A leucine near the end of a helix was the landmark of this site, offering both its side chain and its backbone to the starting nanobody. It belonged to the target, a VapC family toxin of a type II toxin-antitoxin system from Brevundimonas.

Target sequence: MVNAYLDASVLYSVLIADTHSERVGAWLVDGPTVTFSLWTLTETSSALSHAQRTGRITAGERRGAEIEMDRLLDPTRPDAVIGPEDFLEARRLLERHTTLRAPDALHLAIAEREGWALATLDRGLAAAAEQQGVTLALP

Starting nanobody: QVQLVESGGGLVQAGGSLRLSCAASGFRGIGYTMAWYRQAPGKEREWVAAIHSLGGYAKYADSVKGRFTISRDNAKNTVYLQMNSLKPEDTAVYYCYVKRRGEYWGQGTQVTVSA

Co-folded model of the target and the binder:
Amino acid sequence: MVNAYLDASVLYSVLIADTHSERVGAWLVDGPTVTFSLWTLTETSSALSHAQRTGRITAGERRGAEIEMDRLLDPTRPDAVIGPEDFLEARRLLERHTTLRAPDALHLAIAEREGWALATLDRGLAAAAEQQGVTLALP
Amino acid sequence: QVQLVESGGGLVQAGGSLRLSCAASGFRGIGYTMAWYRQAPGKEREWVAAIHSLGGYAKYADSVKGRFTISRDNAKNTVYLQMNSLKPEDTAVYYCYVKRRGEYWGQGTQVTVSA
Repeated sequence: MVNAYLDASVLYSVLIADTHSERVGAWLVDGPTVTFSLWTLTETSSALSHAQRTGRITAGERRGAEIEMDRLLDPTRPDAVIGPEDFLEARRLLERHTTLRAPDALHLAIAEREGWALATLDRGLAAAAEQQGVTLALP
Repeated sequence: QVQLVESGGGLVQAGGSLRLSCAASGFRGIGYTMAWYRQAPGKEREWVAAIHSLGGYAKYADSVKGRFTISRDNAKNTVYLQMNSLKPEDTAVYYCYVKRRGEYWGQGTQVTVSA
């Protein structure tokens, strides 16, 4: 059984229908054990804000997605507790992978520390993960 | 602690329908797979259908496609199995299954389909 850490790109596609949603849904049903951190939830809320601001979703759709996210991924019981060393490692990853964004570096640091596979739709994060020897979960 | 409460089993004539329910409790907000398995007398337990709480995508065994429908009510943490066009070959104990960090099984509910 693979422990698959979710980044925001995957969780967003679960909550808001987009071109990746069927692929992500099929993958989830095939039975990976999914894991998350509070950063997964925080960055997903940021993505929902962006979608709302740009008119891709309504305020009602945004509110529904937030409720469903909390129902599905209990924010009081994350699988990873983030600590200062995760931020320090994220900085090291950003030095090594100059195209990596700070939110993605934190996801990668968490997955690396936990020894989890990383589930992401972001190609830049996926490439950095492979260079770090972190297994990619999402096909 | 996860508890799975199954209901809806019974005796039905071939061509009939039944709806199974499985209510899960003890979960809080973690994505998990819910599934139905069945075990006929003298056979190994076999997978029937699955659905994930994240996204609601459903997958079926070939033997039940087009006849069975799995669905989920996330607000109630309940999974359903609508079984239509039942055949004697569908006679089995049906088990609710949840995968979340570990595997959890219900007690099973008997479905008997008479000719």

All structures and binding outcomes here came from computation, not experiment. Numbering ran sequentially along each chain, with no antibody scheme, and every swap was made in the binder.

The first variant was R28N/I30W, in CDR1. Binder R28 had formed a salt bridge with target D74, and I30 a backbone hydrogen bond with the landmark leucine, target L72. Put simply, the pair was predicted to leave the binder sticking about as tightly as before. N28 lay against target R77, while W30 kept the backbone bond and met target V34, F36, L72 and D79. The added surface may have offset the lost salt bridge.

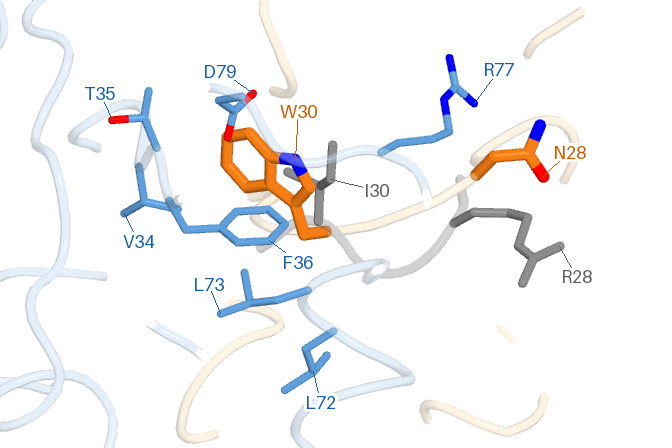
I30W and R28N near target V34, F36, L72 and R77, with old side chains gray, new ones orange and target residues blue. Dashes in these pictures mark polar contacts in a single prediction; a bond that most other predictions lack is treated as absent in the text.

In G31P/L54Y/R101V, binder G31 had bonded to the target L72 backbone, L54 had rested on target V14, L28 and L72, and R101 had paired with target D79. The flag here was a large predicted affinity loss. No reliable pose emerged. Proline lacks an amide hydrogen and tyrosine needs more room than leucine, so either could have been responsible, as could the lost charge.

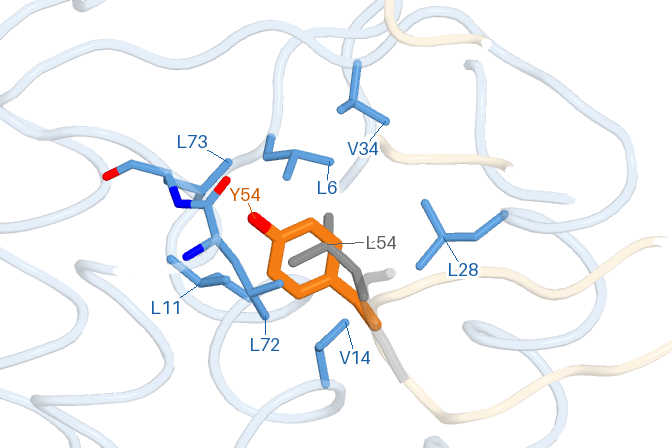
L54Y near target V14, L28 and L72, with the variant laid onto the earlier design's pose.

I30F/T33N/R100Y changed the backbone-bonded I30, a T33 that grazed target L28, V29 and G31, and an R100 with no lasting contact. Under these swaps, modelled affinity hardly moved. F30 reached target V34, T35, F36, L73 and D79, but binder positions 30 and 31 both lost their bonds to target L72, perhaps an even trade. N33 and Y100 added nothing evident.

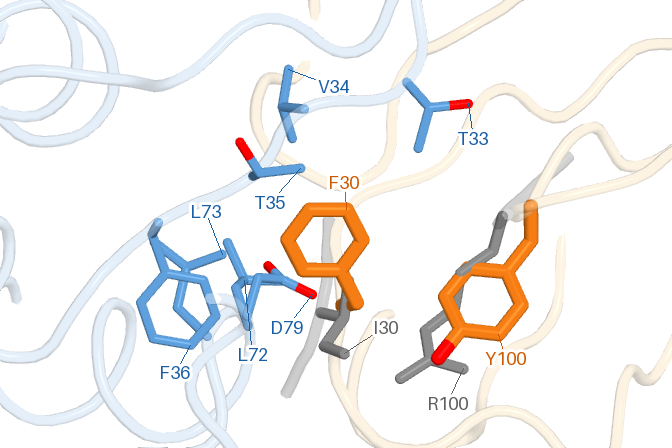
I30F and R100Y with target V34, F36, L73 and D79.

I30G/K99R removed the side chain from the backbone-bonded I30 and replaced K99, which had touched target M1. Under this pair, predicted affinity for the target went up sharply, making it the running best. G30 kept the bond to target L72, although binder G31 lost its own, and R99 hydrogen-bonded to the backbone of target V29 and G31. Glycine may have let CDR1 settle more comfortably while arginine secured the end of a helix, but neither swap was tested alone.

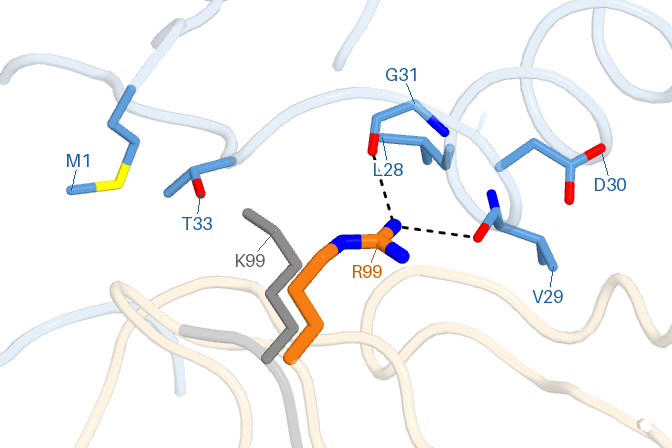
K99R with target M1, V29 and G31.

In G30F/T33Y, binder G30 had held the target L72 backbone, and T33 had been hydrogen-bonding to the backbone of target V29. Put simply, the binder was expected to stick far less tightly. F30 retained its bond, while Y33 exchanged its own for packing against target V29 and G31. Since phenylalanine at 30 had been tolerated earlier, crowding by the tyrosine seemed the likelier cause.

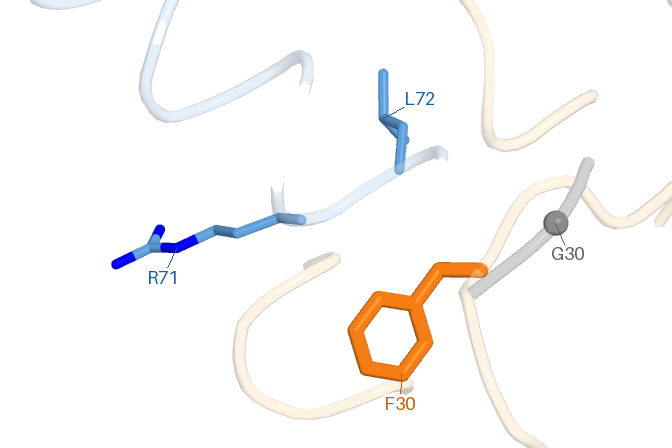
G30F beside target R71 and L72, with the old binder laid onto the new pose.

G31T/I51R altered two lightly engaged residues: binder G31 had brushed target V34 and L72, and I51 target V29. This one was flagged as a likely no-op for predicted affinity. T31 nestled against target V34 and bonded to its backbone, while R51 stayed peripheral. Binder R101 lost its salt bridge to target D79, which may have cancelled any benefit.

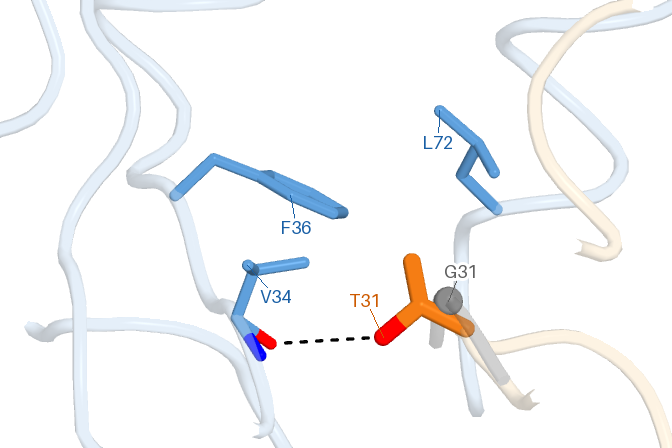
G31T with target V34, F36 and L72.

G29M/A50V/S53R enlarged three small residues. Binder G29 had skimmed target R71 through D74, A50 target V29, and S53 target E68. Under these swaps, the binder's computed affinity moved far downward. The complex could not be placed with confidence, so contacts offered no explanation, though these positions may have had little room to spare.

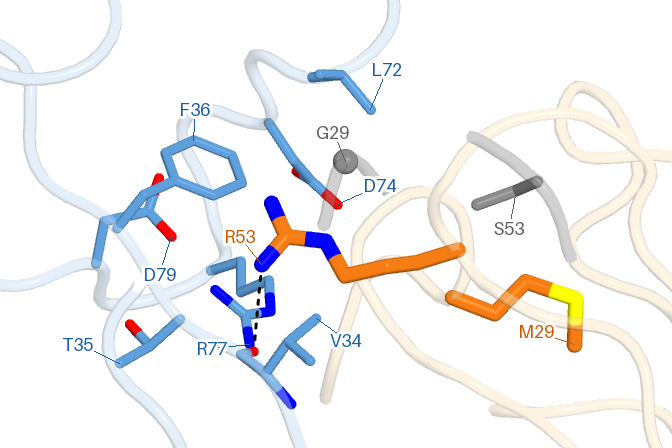
S53R and G29M, shown with target F36, L72, D74 and R77.

G29D/I51L/L54Y revisited binder G29 and I51, both in faint contact, and L54, then seated on target L28 and L72. Under this combination, predicted affinity for the target went down steeply. Again there was no dependable pose. An aspartate near target D74 could have been repelled, and tyrosine at 54 had now appeared in two large losses.

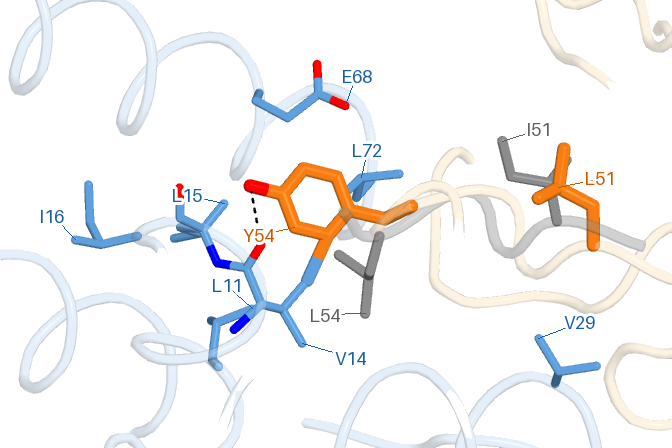
L54Y and I51L with target V14, L15, V29 and L72.

In T33L/L54W, binder T33 had bonded to the target V29 backbone, and L54 had covered target L28 and L72. Put simply, the modelled binder stuck much less tightly. L33 made only nonpolar contact with target V29, while W54 reached target L6, L11, V14, L28, V34, L72 and L73. Touching more was evidently no guarantee of a better fit, and either larger side chain may have strained the interface.

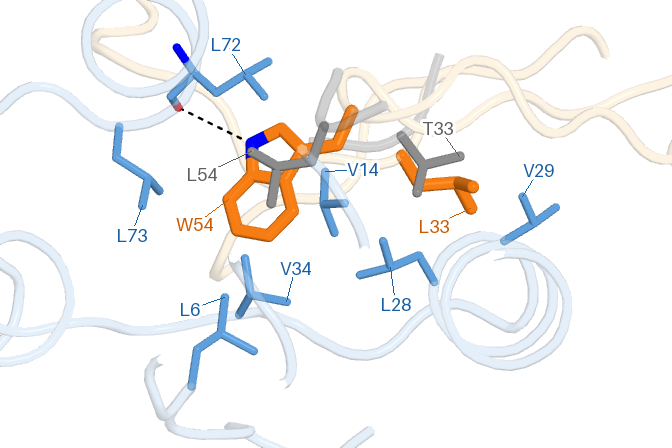
L54W and T33L with target L6, V14, L28, V29 and L72.

G31A/A50F/Y57Q changed binder G31, loosely beside target V34 and L72, A50, loosely beside target V29, and Y57, which had lain across target E22, G25 and A26. The prediction flagged a large affinity loss. Without a trustworthy pose the cause stayed open, but removing a flat ring from the helix face and adding bulk at 50 were both plausible.

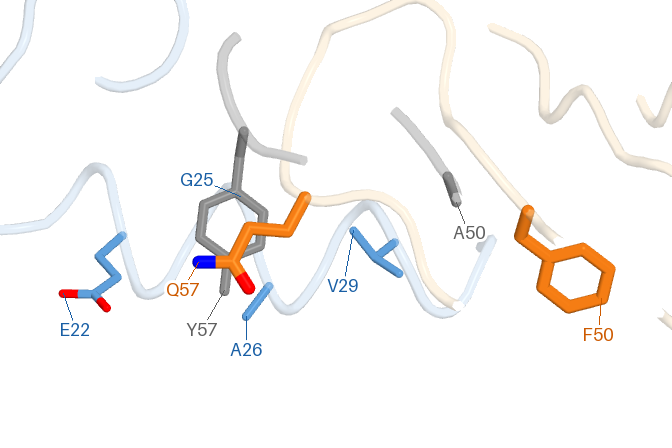
Y57Q and A50F with target E22, G25, A26 and V29.

G31I/T33V/H52L replaced the lightly touching binder G31, the T33 bonded to target V29, and H52, which had leaned on target L28. Under these swaps, the binder's predicted affinity moved upward, and the variant became the running best. I31 packed against target V34, F36 and L72, V33 against V29, and L52 against L28 and V29. Binder L54 also reached target V14 and L15, and binder G55 took up a hydrogen bond to target E68 as binder N74 lost one. Compact aliphatic groups probably suited this greasy surface, though the credit could not be divided.

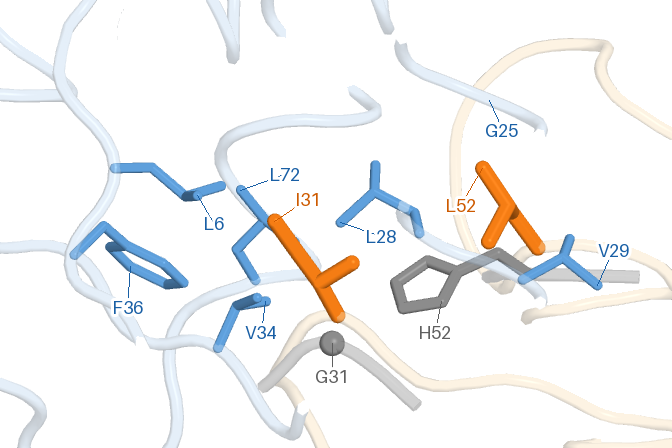
G31I and H52L with target L28, V29, V34, F36 and L72.

In A50G/Y57H, binder A50 had been at the fringe of target V29, and Y57 had spanned target G25, A26 and V29. Under this pair, computed affinity for the target held roughly steady. G50 stayed marginal, while H57 bonded to the target V14 backbone and touched V14, S21 and G25. A smaller ring could apparently serve here, although binder R72 lost a salt bridge to target E68.

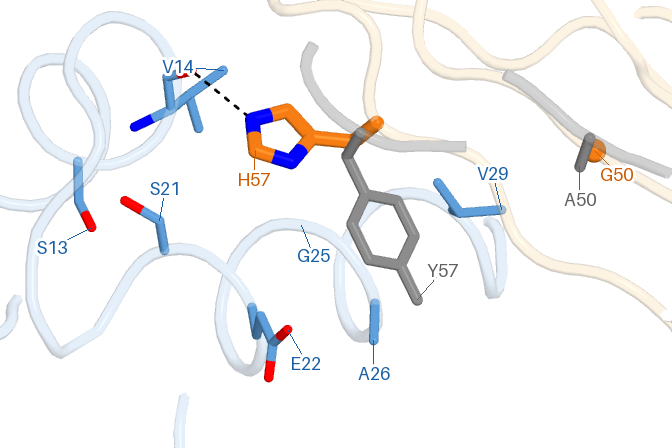
Y57H and A50G with target V14, S21, G25 and V29.

A50S/R99K changed the same marginal A50 along with R99, which had bonded to the backbone of target L28, V29 and G31. Put simply, the binder was predicted to stick more tightly, and this became the running best. S50 still only grazed target V29, and K99 lay against target G31 and bonded to its backbone. Binder R28 gained contact with target P75, K59 with target V29, and Y57 a hydrogen bond to target E22. The benefit may have come from these indirect adjustments; arginine at 99 was evidently dispensable.

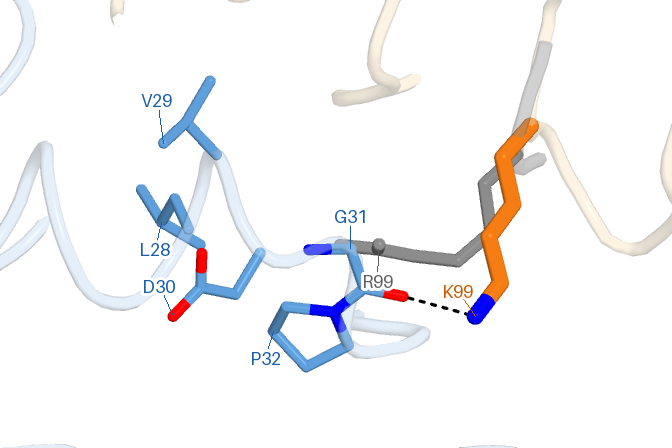
R99K with target L28, V29 and G31.

In L52H/L54M/R101Y, binder L52 had covered target L28 and V29, L54 had met target V14, L15, E68 and L72, and R101 had sat near the like-charged target R77. The flag was a large drop in modelled affinity. H52 kept the same partners, M54 reached target L11, and Y101 touched target T33, R77 and P78. Binder G30's backbone bond slid from target L72 to R71, and G55 lost its bond to target E68. That shift may have outweighed any relief of charge repulsion.

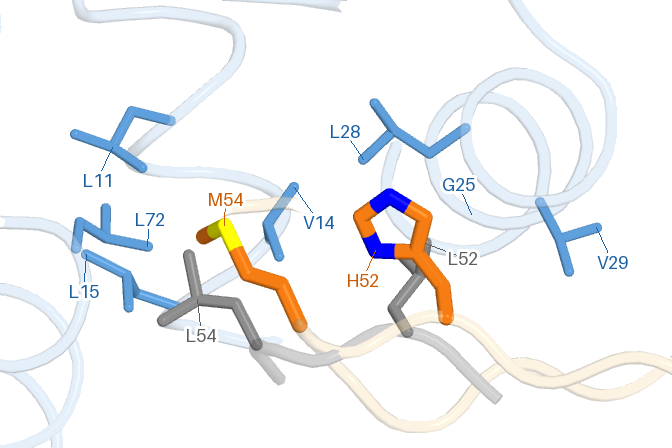
L54M and L52H with target L11, V14, L28, V29 and L72.

G29S/G30S replaced binder G29, which had skimmed target R71 through L73, and G30, bonded to the target L72 backbone. Under these swaps, the binder's expected affinity moved downward. S29 touched target L72, but S30 lost the bond, and binder I31 came away from target F36. The loop probably relied on glycine's backbone freedom, perhaps chiefly at 29, since larger residues had been tolerated at 30.

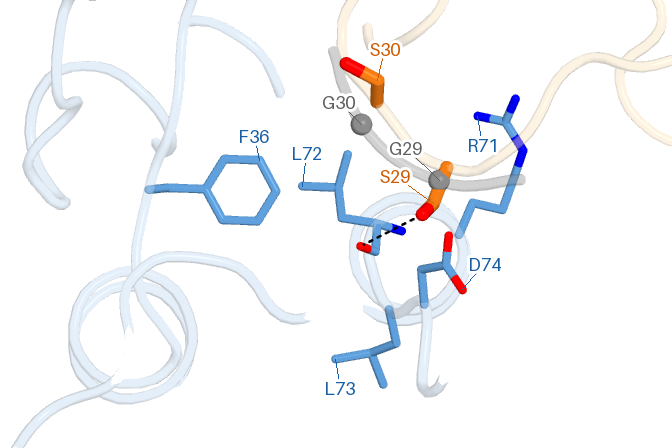
G29S and G30S with target F36, R71 and L72.

In I31L/S50D, binder I31 had sat against target V34, F36 and L72, and S50 had just reached target V29. Under this pair, predicted affinity for the target went down sharply. L31 kept target V34 but traded F36 and L72 for L28, and binder G30's bond again slipped to target R71. D50 pressed against target V29. Leucine's different branching, a carboxylate on a nonpolar surface, or both could have been to blame.

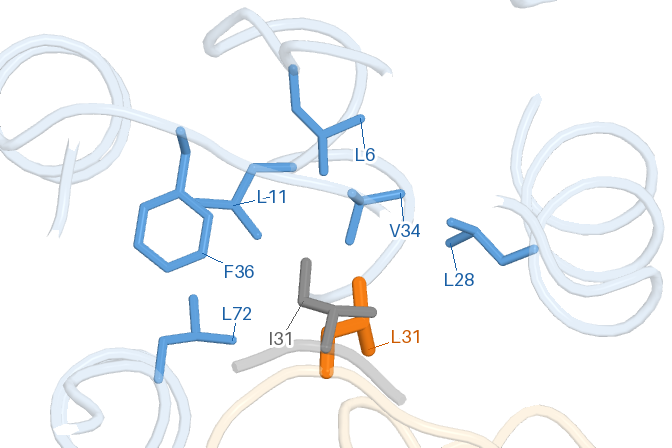
I31L with target L28, V34, F36 and L72.

The best design overall was the one reached with A50S/R99K. It carried I30G/G31I/T33V/A50S/H52L relative to the start, with position 99 back at lysine. Its interface was modelled with confidence, and it was predicted to bind far better than the starting nanobody.

Final sequence: QVQLVESGGGLVQAGGSLRLSCAASGFRGGIYVMAWYRQAPGKEREWVASILSLGGYAKYADSVKGRFTISRDNAKNTVYLQMNSLKPEDTAVYYCYVKRRGEYWGQGTQVTVSA

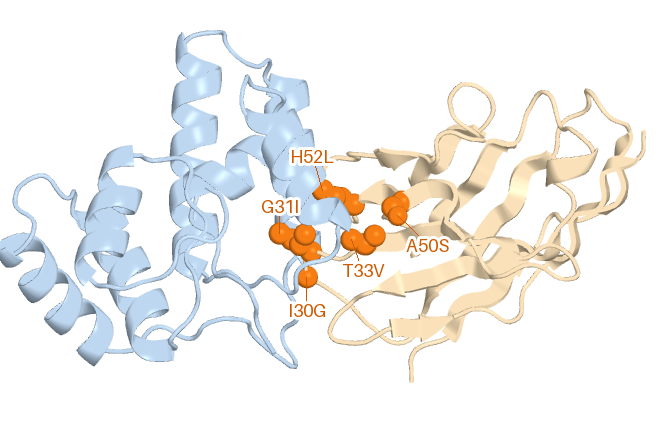
The whole final complex, with the target pale blue, the binder pale orange and side chains that differ from the start as orange spheres.

The predictions favored a binder that held the target L72 backbone through a G29–G30 loop and covered the neighboring nonpolar surface with compact aliphatic side chains. These were I31 against target V34, F36 and L72, V33 and L52 around target V29, and L54 against target V14, L15 and L72. They also favored a small, uncharged residue at binder 50 and a ring at 57 along the helix bearing target G25. Polar contacts lined the rim, pairing binder G55 with target E68, K59 with D30, K99 with the G31 backbone, and R100 with D74.

Because swaps always came in groups, the warnings were about patterns. Every variant that replaced binder G29 or L54 lost predicted affinity, as did those with leucine or tyrosine at 33 or with valine, phenylalanine or aspartate at 50. Extra bulk was best avoided at those positions, even where it touched more of the target.